# Reviewing a nanobody design against an inhibitor I9 domain

The target was an inhibitor I9 domain-containing protein from Rhizoctonia solani, possibly just one domain of it.

Target sequence: MARPPQATPTNLAAFIPCLSGTGIPNSYLVKLKASANLDQHLVSVQAQYHNDSPPFVLQYKFNPDLINGYSASMGQSVLKRLQKRSDVEAIYQTCK

Starting nanobody: EVQLVESGGGLVQAGGSLRLSCVASGIADPLPLVAWYRQPPGNERDWVATISVGGTNYADSVKGRFTVSRDNAKNTLYLQMNSLEPEDTATYYCWDFLHQIWGQGTLVTVSS

Co-folded model of the target and the binder:
Amino acid sequence: MARPPQATPTNLAAFIPCLSGTGIPNSYLVKLKASANLDQHLVSVQAQYHNDSPPFVLQYKFNPDLINGYSASMGQSVLKRLQKRSDVEAIYQTCK
Amino acid sequence: EVQLVESGGGLVQAGGSLRLSCVASGIADPLPLVAWYRQPPGNERDWVATISVGGTNYADSVKGRFTVSRDNAKNTLYLQMNSLEPEDTATYYCWDFLHQIWGQGTLVTVSS
């Protein structure tokens, strides 16, 4: 059976699963575009998604000079919505 | 298990070039989010560069002189270092954000 035709558009954030083994369920690293403001992004995302199931929960905020991003737990619904945001570059699943 | 091994360090005169390698083992595909760090003698590890799906970031002290690249067929990340200065003397490490692991490091000594 052919794979569904779900090409990722150039404006949709990439999702990279844990490639080495077992991913940690609902645990992700979110990388923002270089032009994005991390603090403003987090204020928006925390306000919008704290009531989802599983909810968005910030785990760690990186220094923007190192990587403009953070790690967080979230469910698939939140993950898919984050991928569509114009300020998100990529989302990586973290590994056990 | 995933392991990182750096290589390519050595003694080089100021103005010279070196290319460091970081080989990942225990994984079939290239690691998607990795950084180079360096530790000057007697100092803490300093961030040098990050490579990700969306591109690369560099510390100001190395911009224009250092370039990160990858070879997916060899599961290897590279740090090309040009116009080396004595202040670049350090042990260089790669670090995988997703597994939170370090390599063992490779020593670069830049003589004046």

The site combined target strand residues, including I16, L29, K31, Y60, E89 and Y92, with loop residues such as L19, S20, F62, L66, I67 and C95. The starting binder approached it with all three of its binding loops (CDRs) and part of its framework.

Residues are numbered sequentially along each chain, without an antibody numbering scheme. Every structure and binding effect described here was computed, and none was measured. Each round made one change to the binder and was compared with the current lead, the best design up to that point.

## Round 1: Q100W

Q100W, in CDR3, came out far ahead of the starting design in the prediction. The glutamine had made no lasting contact, whereas tryptophan lay against target Y60 and F62. Binder Y37 also picked up target L66. The broad indole ring probably helped by covering aromatic surface that had gone unused. This variant became the current lead.

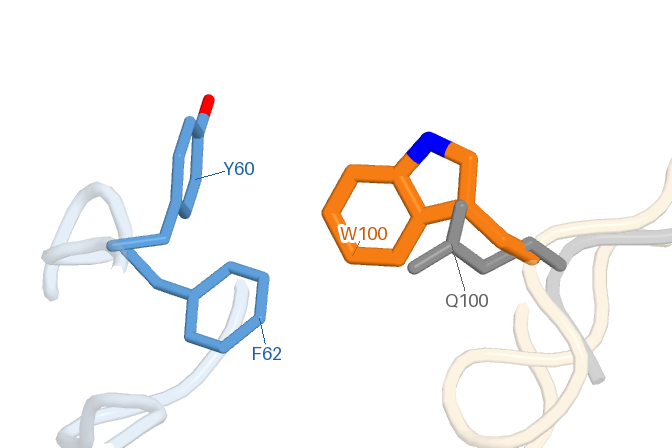
Q100W beside target Y60 and F62, with the old side chain in gray, the new one in orange and target residues in blue. Here and below, any dashes link polar atoms that lie close in one sampled model; the text goes by what most predictions agree on, which may be fewer bonds.

## Round 2: L33F

With L33F in CDR1, the design was much less likely to bind, by the model. Leucine had nestled against target L29, I67 and Y92. No reliable binding pose emerged for the variant, so the idea that a rigid ring crowded this hydrophobic patch is only an inference. Leucine stayed.

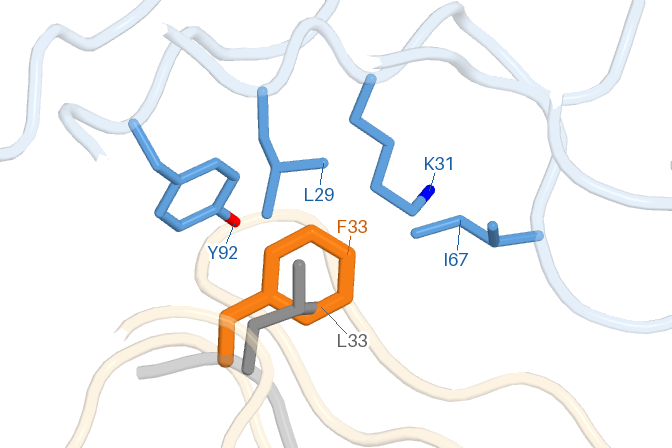
L33F with target L29, K31, I67 and Y92.

## Round 3: F97L

The CDR3 change F97L ranked higher and was carried forward. Phenylalanine had touched target L29, F62, L66 and I67, and leucine kept all but I67. Elsewhere, binder S52 gained a hydrogen bond to target K31, and binder W95 met target L66. The smaller side chain may have let the neighboring parts of the interface settle more closely.

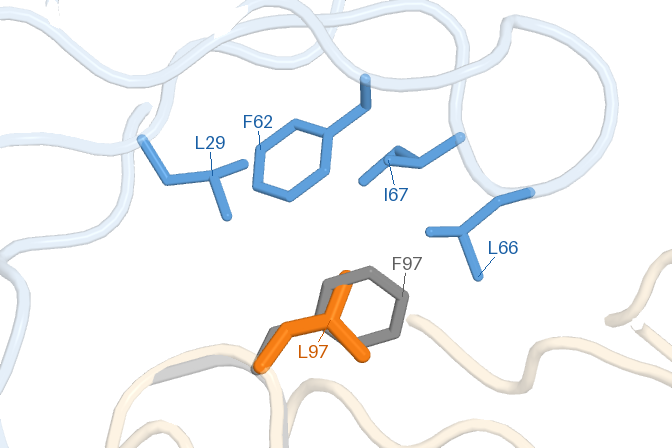
F97L among target L29, F62, L66 and I67.

## Round 4: L33F

L33F, now made on the lead containing L97, again ranked far lower and was dropped. This time there was a pose, in which the ring kept leucine's partners and added target K31. Binder N57 gained a hydrogen bond to the backbone of target D65, and binder W95 shifted from target L66 to F62. However, binder P32 lost target I16, and binder S52 lost its bond to K31. The extra bulk seemed to be accommodated at its neighbors' expense.

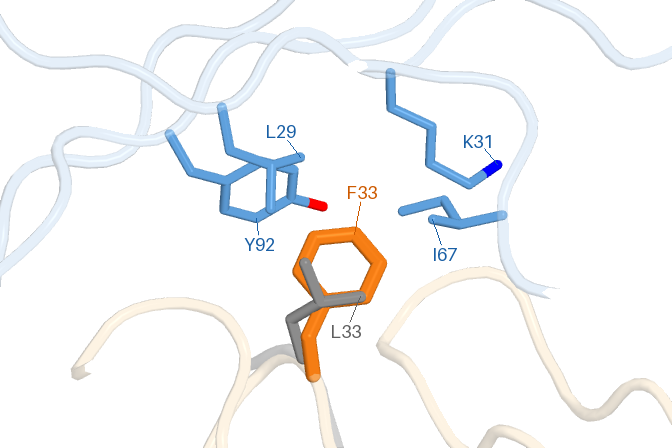
L33F shown against target L29, K31, I67 and Y92.

## Round 5: P32K

The predicted effect of P32K, in CDR1, was negative. Proline had rested on target I16 and Y92. Lysine kept I16 and hydrogen-bonded to the backbone of target P17, but gave up Y92. Binder I27, S52 and L97 also lost contacts with target S20, K31 and L66, respectively. Proline's compact ring and constrained backbone probably suited this spot better, and it was retained.

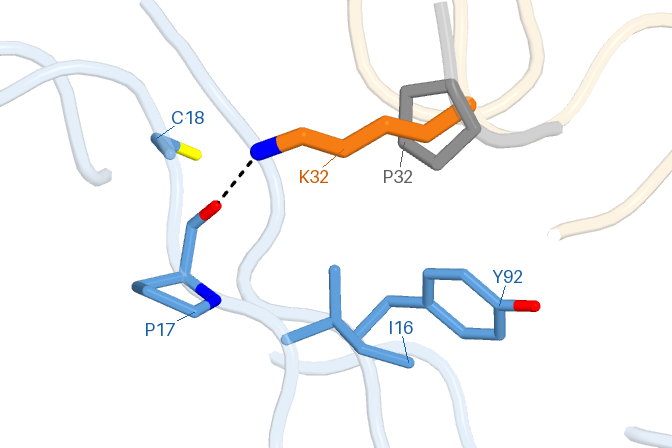
P32K near target I16, P17, C18 and Y92.

## Round 6: W100I

W100I was expected to be a much weaker binder than the current lead. Tryptophan had spanned target Y60 and F62, while the isoleucine variant could not be placed on the target with confidence. A short, branched side chain presumably could not stand in for the flat ring, despite being hydrophobic. The lead was unchanged.

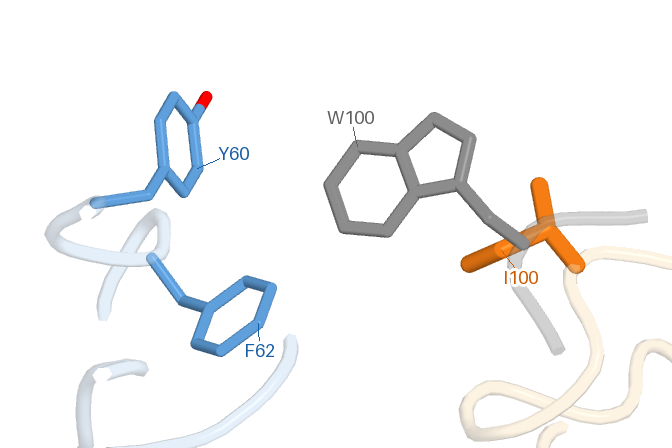
W100I next to target Y60 and F62.

## Round 7: L98F

L98F, in CDR3, fell far behind in the prediction and was set aside. Leucine had fitted against target L29 and Y92 while its backbone hydrogen-bonded to the backbone of target C95. The variant had no dependable pose to inspect. A larger ring may have been hard to fit where the two main chains came so close.

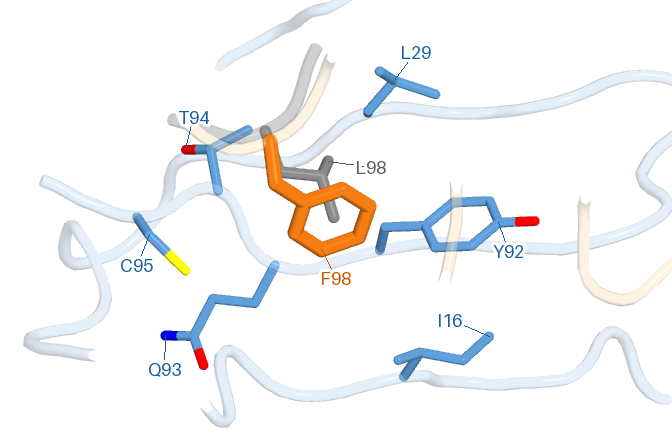
L98F with target L29, Y92, T94, C95 and nearby residues.

## Round 8: T50I

After T50I in CDR2, the design ranked much lower. Threonine had formed a hydrogen bond to the backbone of target L66. Isoleucine, which has no hydroxyl, leaned on target I67 instead. Binder S52 went from bonding with target K31 to merely touching it, and binder L97 lost L66, although binder H99 gained a bond to the backbone of target S20. The added hydrophobic contact apparently could not repay the lost polar anchor, and threonine stayed.

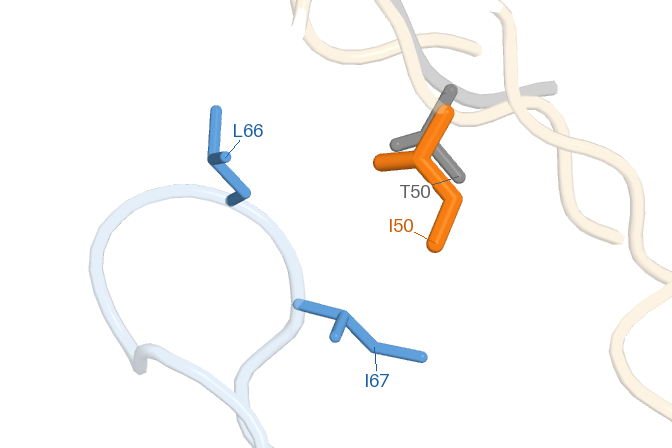
T50I beside target L66 and I67.

## Round 9: G54L

G54L, also in CDR2, had a strongly negative predicted effect and was not kept. In the current lead, glycine only grazed target K31 and E89, and leucine did no more than brush target E89, A90 and Y92. Binder L98 gained target T94, while binder S52 lost its bond to K31. These small shifts did not explain so large a drop. The loop may have needed glycine's backbone freedom.

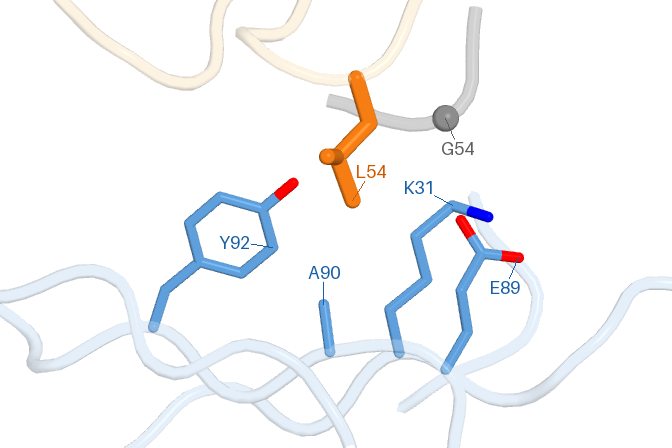
G54L near target K31, E89, A90 and Y92.

## Round 10: S52Q

By the model, the CDR2 change S52Q made binding far less likely. Serine had hydrogen-bonded to target K31, whereas glutamine lay against the lysine without forming that bond. Its longer side chain probably put the polar group in the wrong place, with no charge to compensate. The current lead stood.

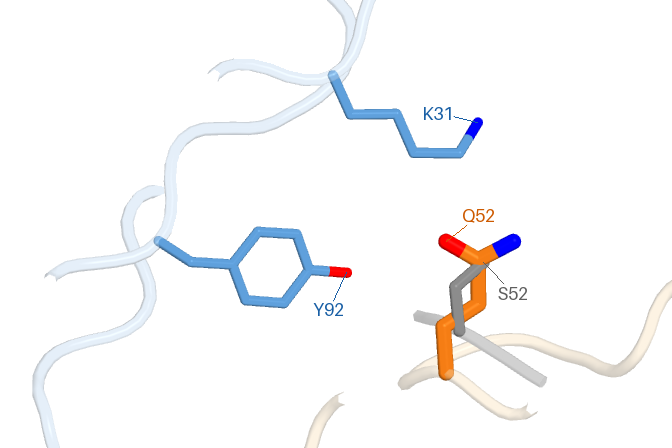
S52Q with target K31 and Y92.

## Round 11: L98A

L98A ranked far below the current lead and was discarded. Alanine preserved the main-chain hydrogen bond with target C95 but no longer reached target L29 or Y92, and the bond from binder S52 to target K31 also disappeared. This suggested that the backbone bond was not enough without a side chain filling the adjacent hydrophobic space.

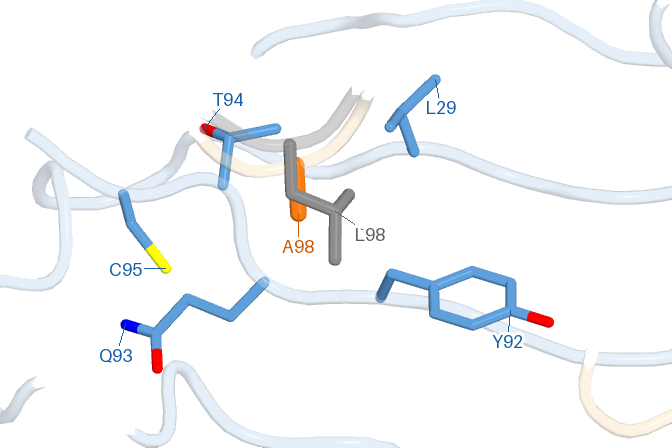
L98A with target L29, Y92, Q93, T94 and C95.

## Round 12: L33T

The L33T variant was expected to bind much more weakly, so leucine remained. Its contacts with target L29, I67 and Y92 could not be compared with threonine's, because the variant's placement was uncertain. Threonine is shorter and more polar, and may have left the patch underfilled. Together with L33F, this pointed to a narrow preference in size and shape.

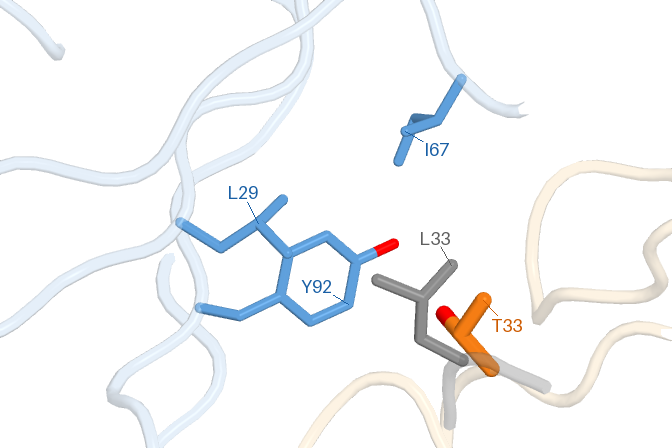
L33T, laid onto the earlier design's pose, with target L29, I67 and Y92.

## Round 13: W100F

W100F came out far behind in the prediction and was not adopted. Phenylalanine still met target F62 but lost the contact tryptophan had made with Y60. Binder L97 gained target I67, and binder S52 lost its bond to target K31. Aromatic character alone seemed insufficient, probably because a single ring could not span both target residues.

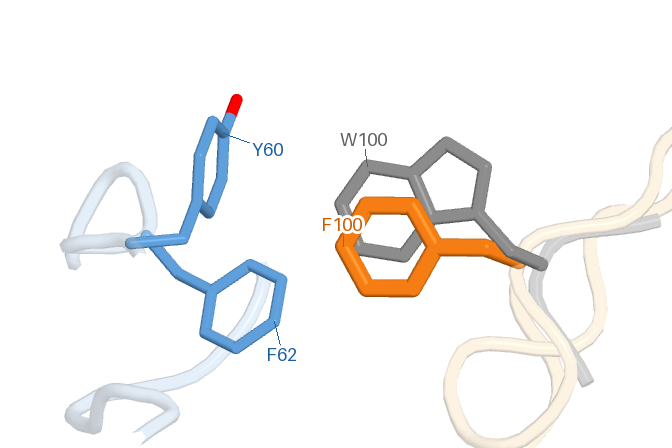
W100F against target Y60 and F62.

## Round 14: S52D

S52D was expected to be a stronger binder and became the current lead. Where serine had offered target K31 a hydrogen bond, aspartate packed against it and formed a salt bridge. The new negative charge also sat close to target E89, a possible source of repulsion. Attraction to the lysine evidently outweighed that cost in the model.

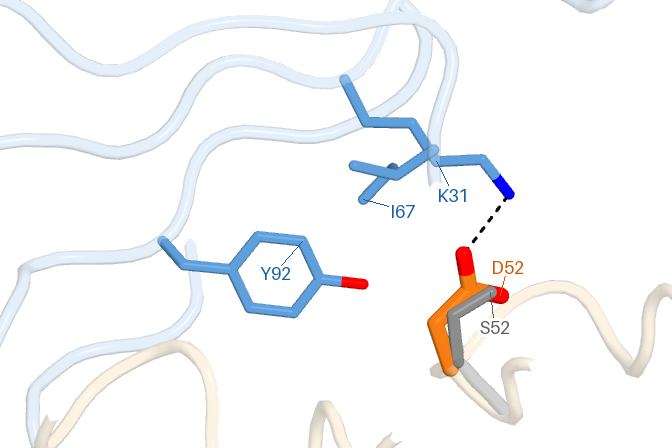
S52D with target K31, I67 and Y92.

## Round 15: D52V

With D52V, the design ranked far lower. Valine still touched target K31 but could not form aspartate's salt bridge. Neither removing the like charge near target E89 nor a new contact between binder H99 and target S20 made up for it. As with glutamine, simply touching the lysine appeared inadequate, and aspartate was kept.

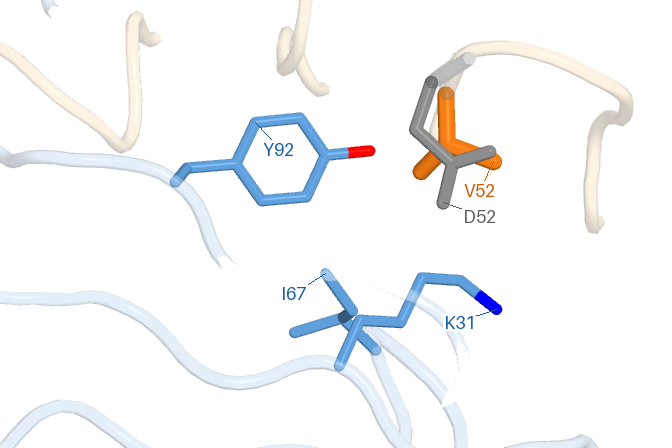
D52V beside target K31, I67 and Y92.

## Round 16: L98F

Repeated on the lead containing D52, L98F was again much less likely to bind, by the model. Leucine had still held target L29 and Y92 and the backbone bond to target C95, while the variant once more lacked a trustworthy pose. The salt bridge elsewhere had not made phenylalanine tolerable here, so leucine stayed.

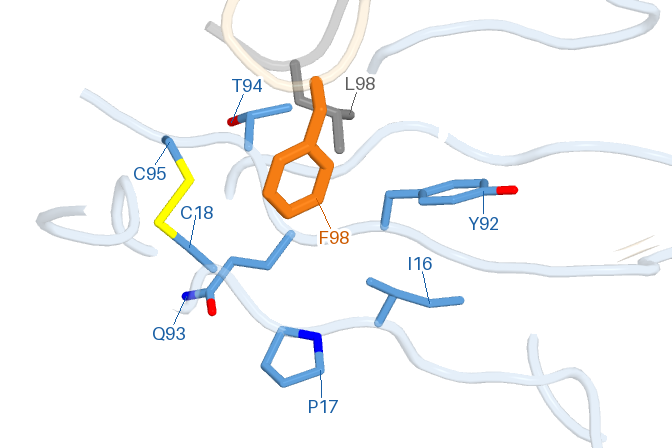
L98F with target I16, Y92, T94, C95 and their neighbors.

## Round 17: D29P

D29P, in CDR1, came out behind in the prediction and was left out. Aspartate had lain against target L19, but proline made no consistent contact, and binder I27 lost L19 as well. Proline's backbone restriction may have drawn this stretch of loop away from the target.

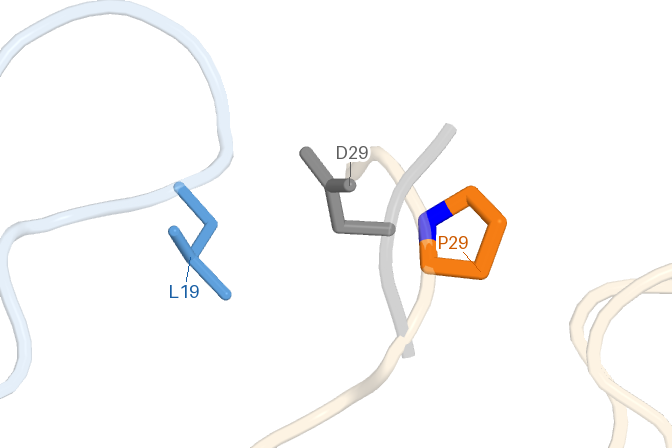
D29P near target L19.

## Round 18: W100Y

The predicted effect of W100Y was large and negative. Tyrosine held neither of tryptophan's partners, target Y60 and F62, and found no stable alternative, although binder L98 gained target T94. A hydroxyl on a single ring apparently could not replace the indole's broad surface. Tryptophan was retained.

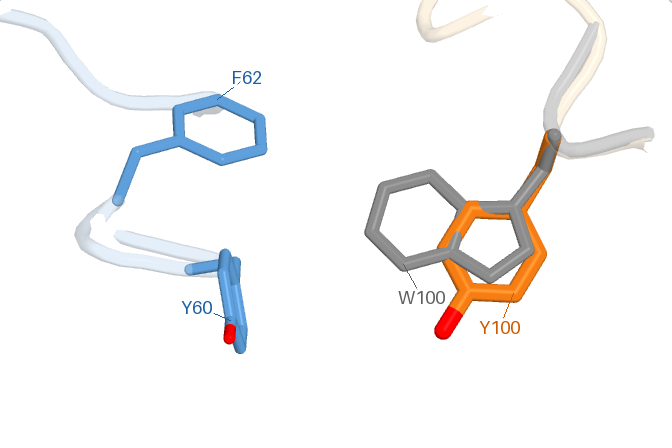
W100Y with target Y60 and F62.

## Round 19: D52E

D52E ranked lower than the current lead and was not carried forward. Like aspartate, glutamate packed against target K31, formed the salt bridge and lay near target E89. However, neighboring binder V53 lost its contacts with target I16 and Y92. The extra methylene probably preserved the charge pair at the price of displacing CDR2.

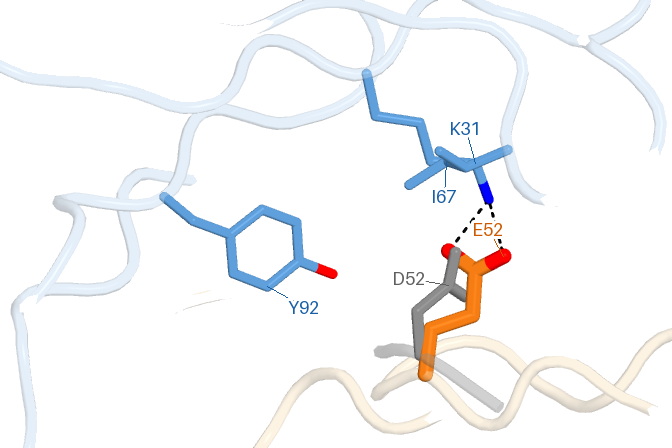
D52E next to target K31, I67 and Y92.

## The resulting design

The best design overall was the lead from round 14, which combined Q100W, F97L and S52D. It ranked far higher than the starting nanobody and had a confidently predicted interface.

Final sequence: EVQLVESGGGLVQAGGSLRLSCVASGIADPLPLVAWYRQPPGNERDWVATIDVGGTNYADSVKGRFTVSRDNAKNTLYLQMNSLEPEDTATYYCWDLLHWIWGQGTLVTVSS

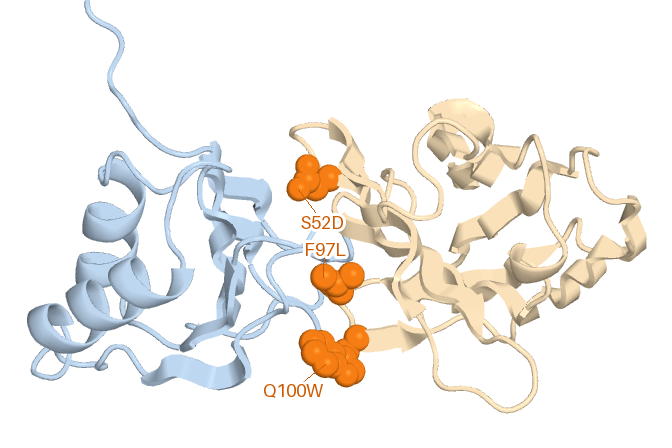
The whole final complex, with the target in pale blue, the binder in pale orange and side chains that differ from the start as orange spheres.

## What this target wants from a binder

The predictions favored a closely fitted hydrophobic center, with binder leucines at 33, 97 and 98 around target L29. L33 also covered target I67 and Y92, L97 reached target F62 and L66, and L98 combined contact with Y92 and a backbone bond to target C95. Phenylalanine ranked below leucine at all three positions, and shrinking 33 or 98 was also costly. At binder position 100, tryptophan was the only residue tried that spanned target Y60 and F62.

The favored polar partners were short: binder T50 for the backbone of target L66, and binder D52 for target K31. At 52, glutamate had the matching charge but seemed too long, while glutamine and valine made no polar bond to the lysine.

Around the edges, the predictions favored keeping binder D29, P32 and G54. Binder I27, Y37, W47, V53, W95 and H99 also made contacts but were never varied, so their preferences remained unknown. The model's results argued against adding bulk to the center, replacing the anchors at 50 and 52 with hydrophobic residues, and trusting a new contact that came at the expense of its neighbors.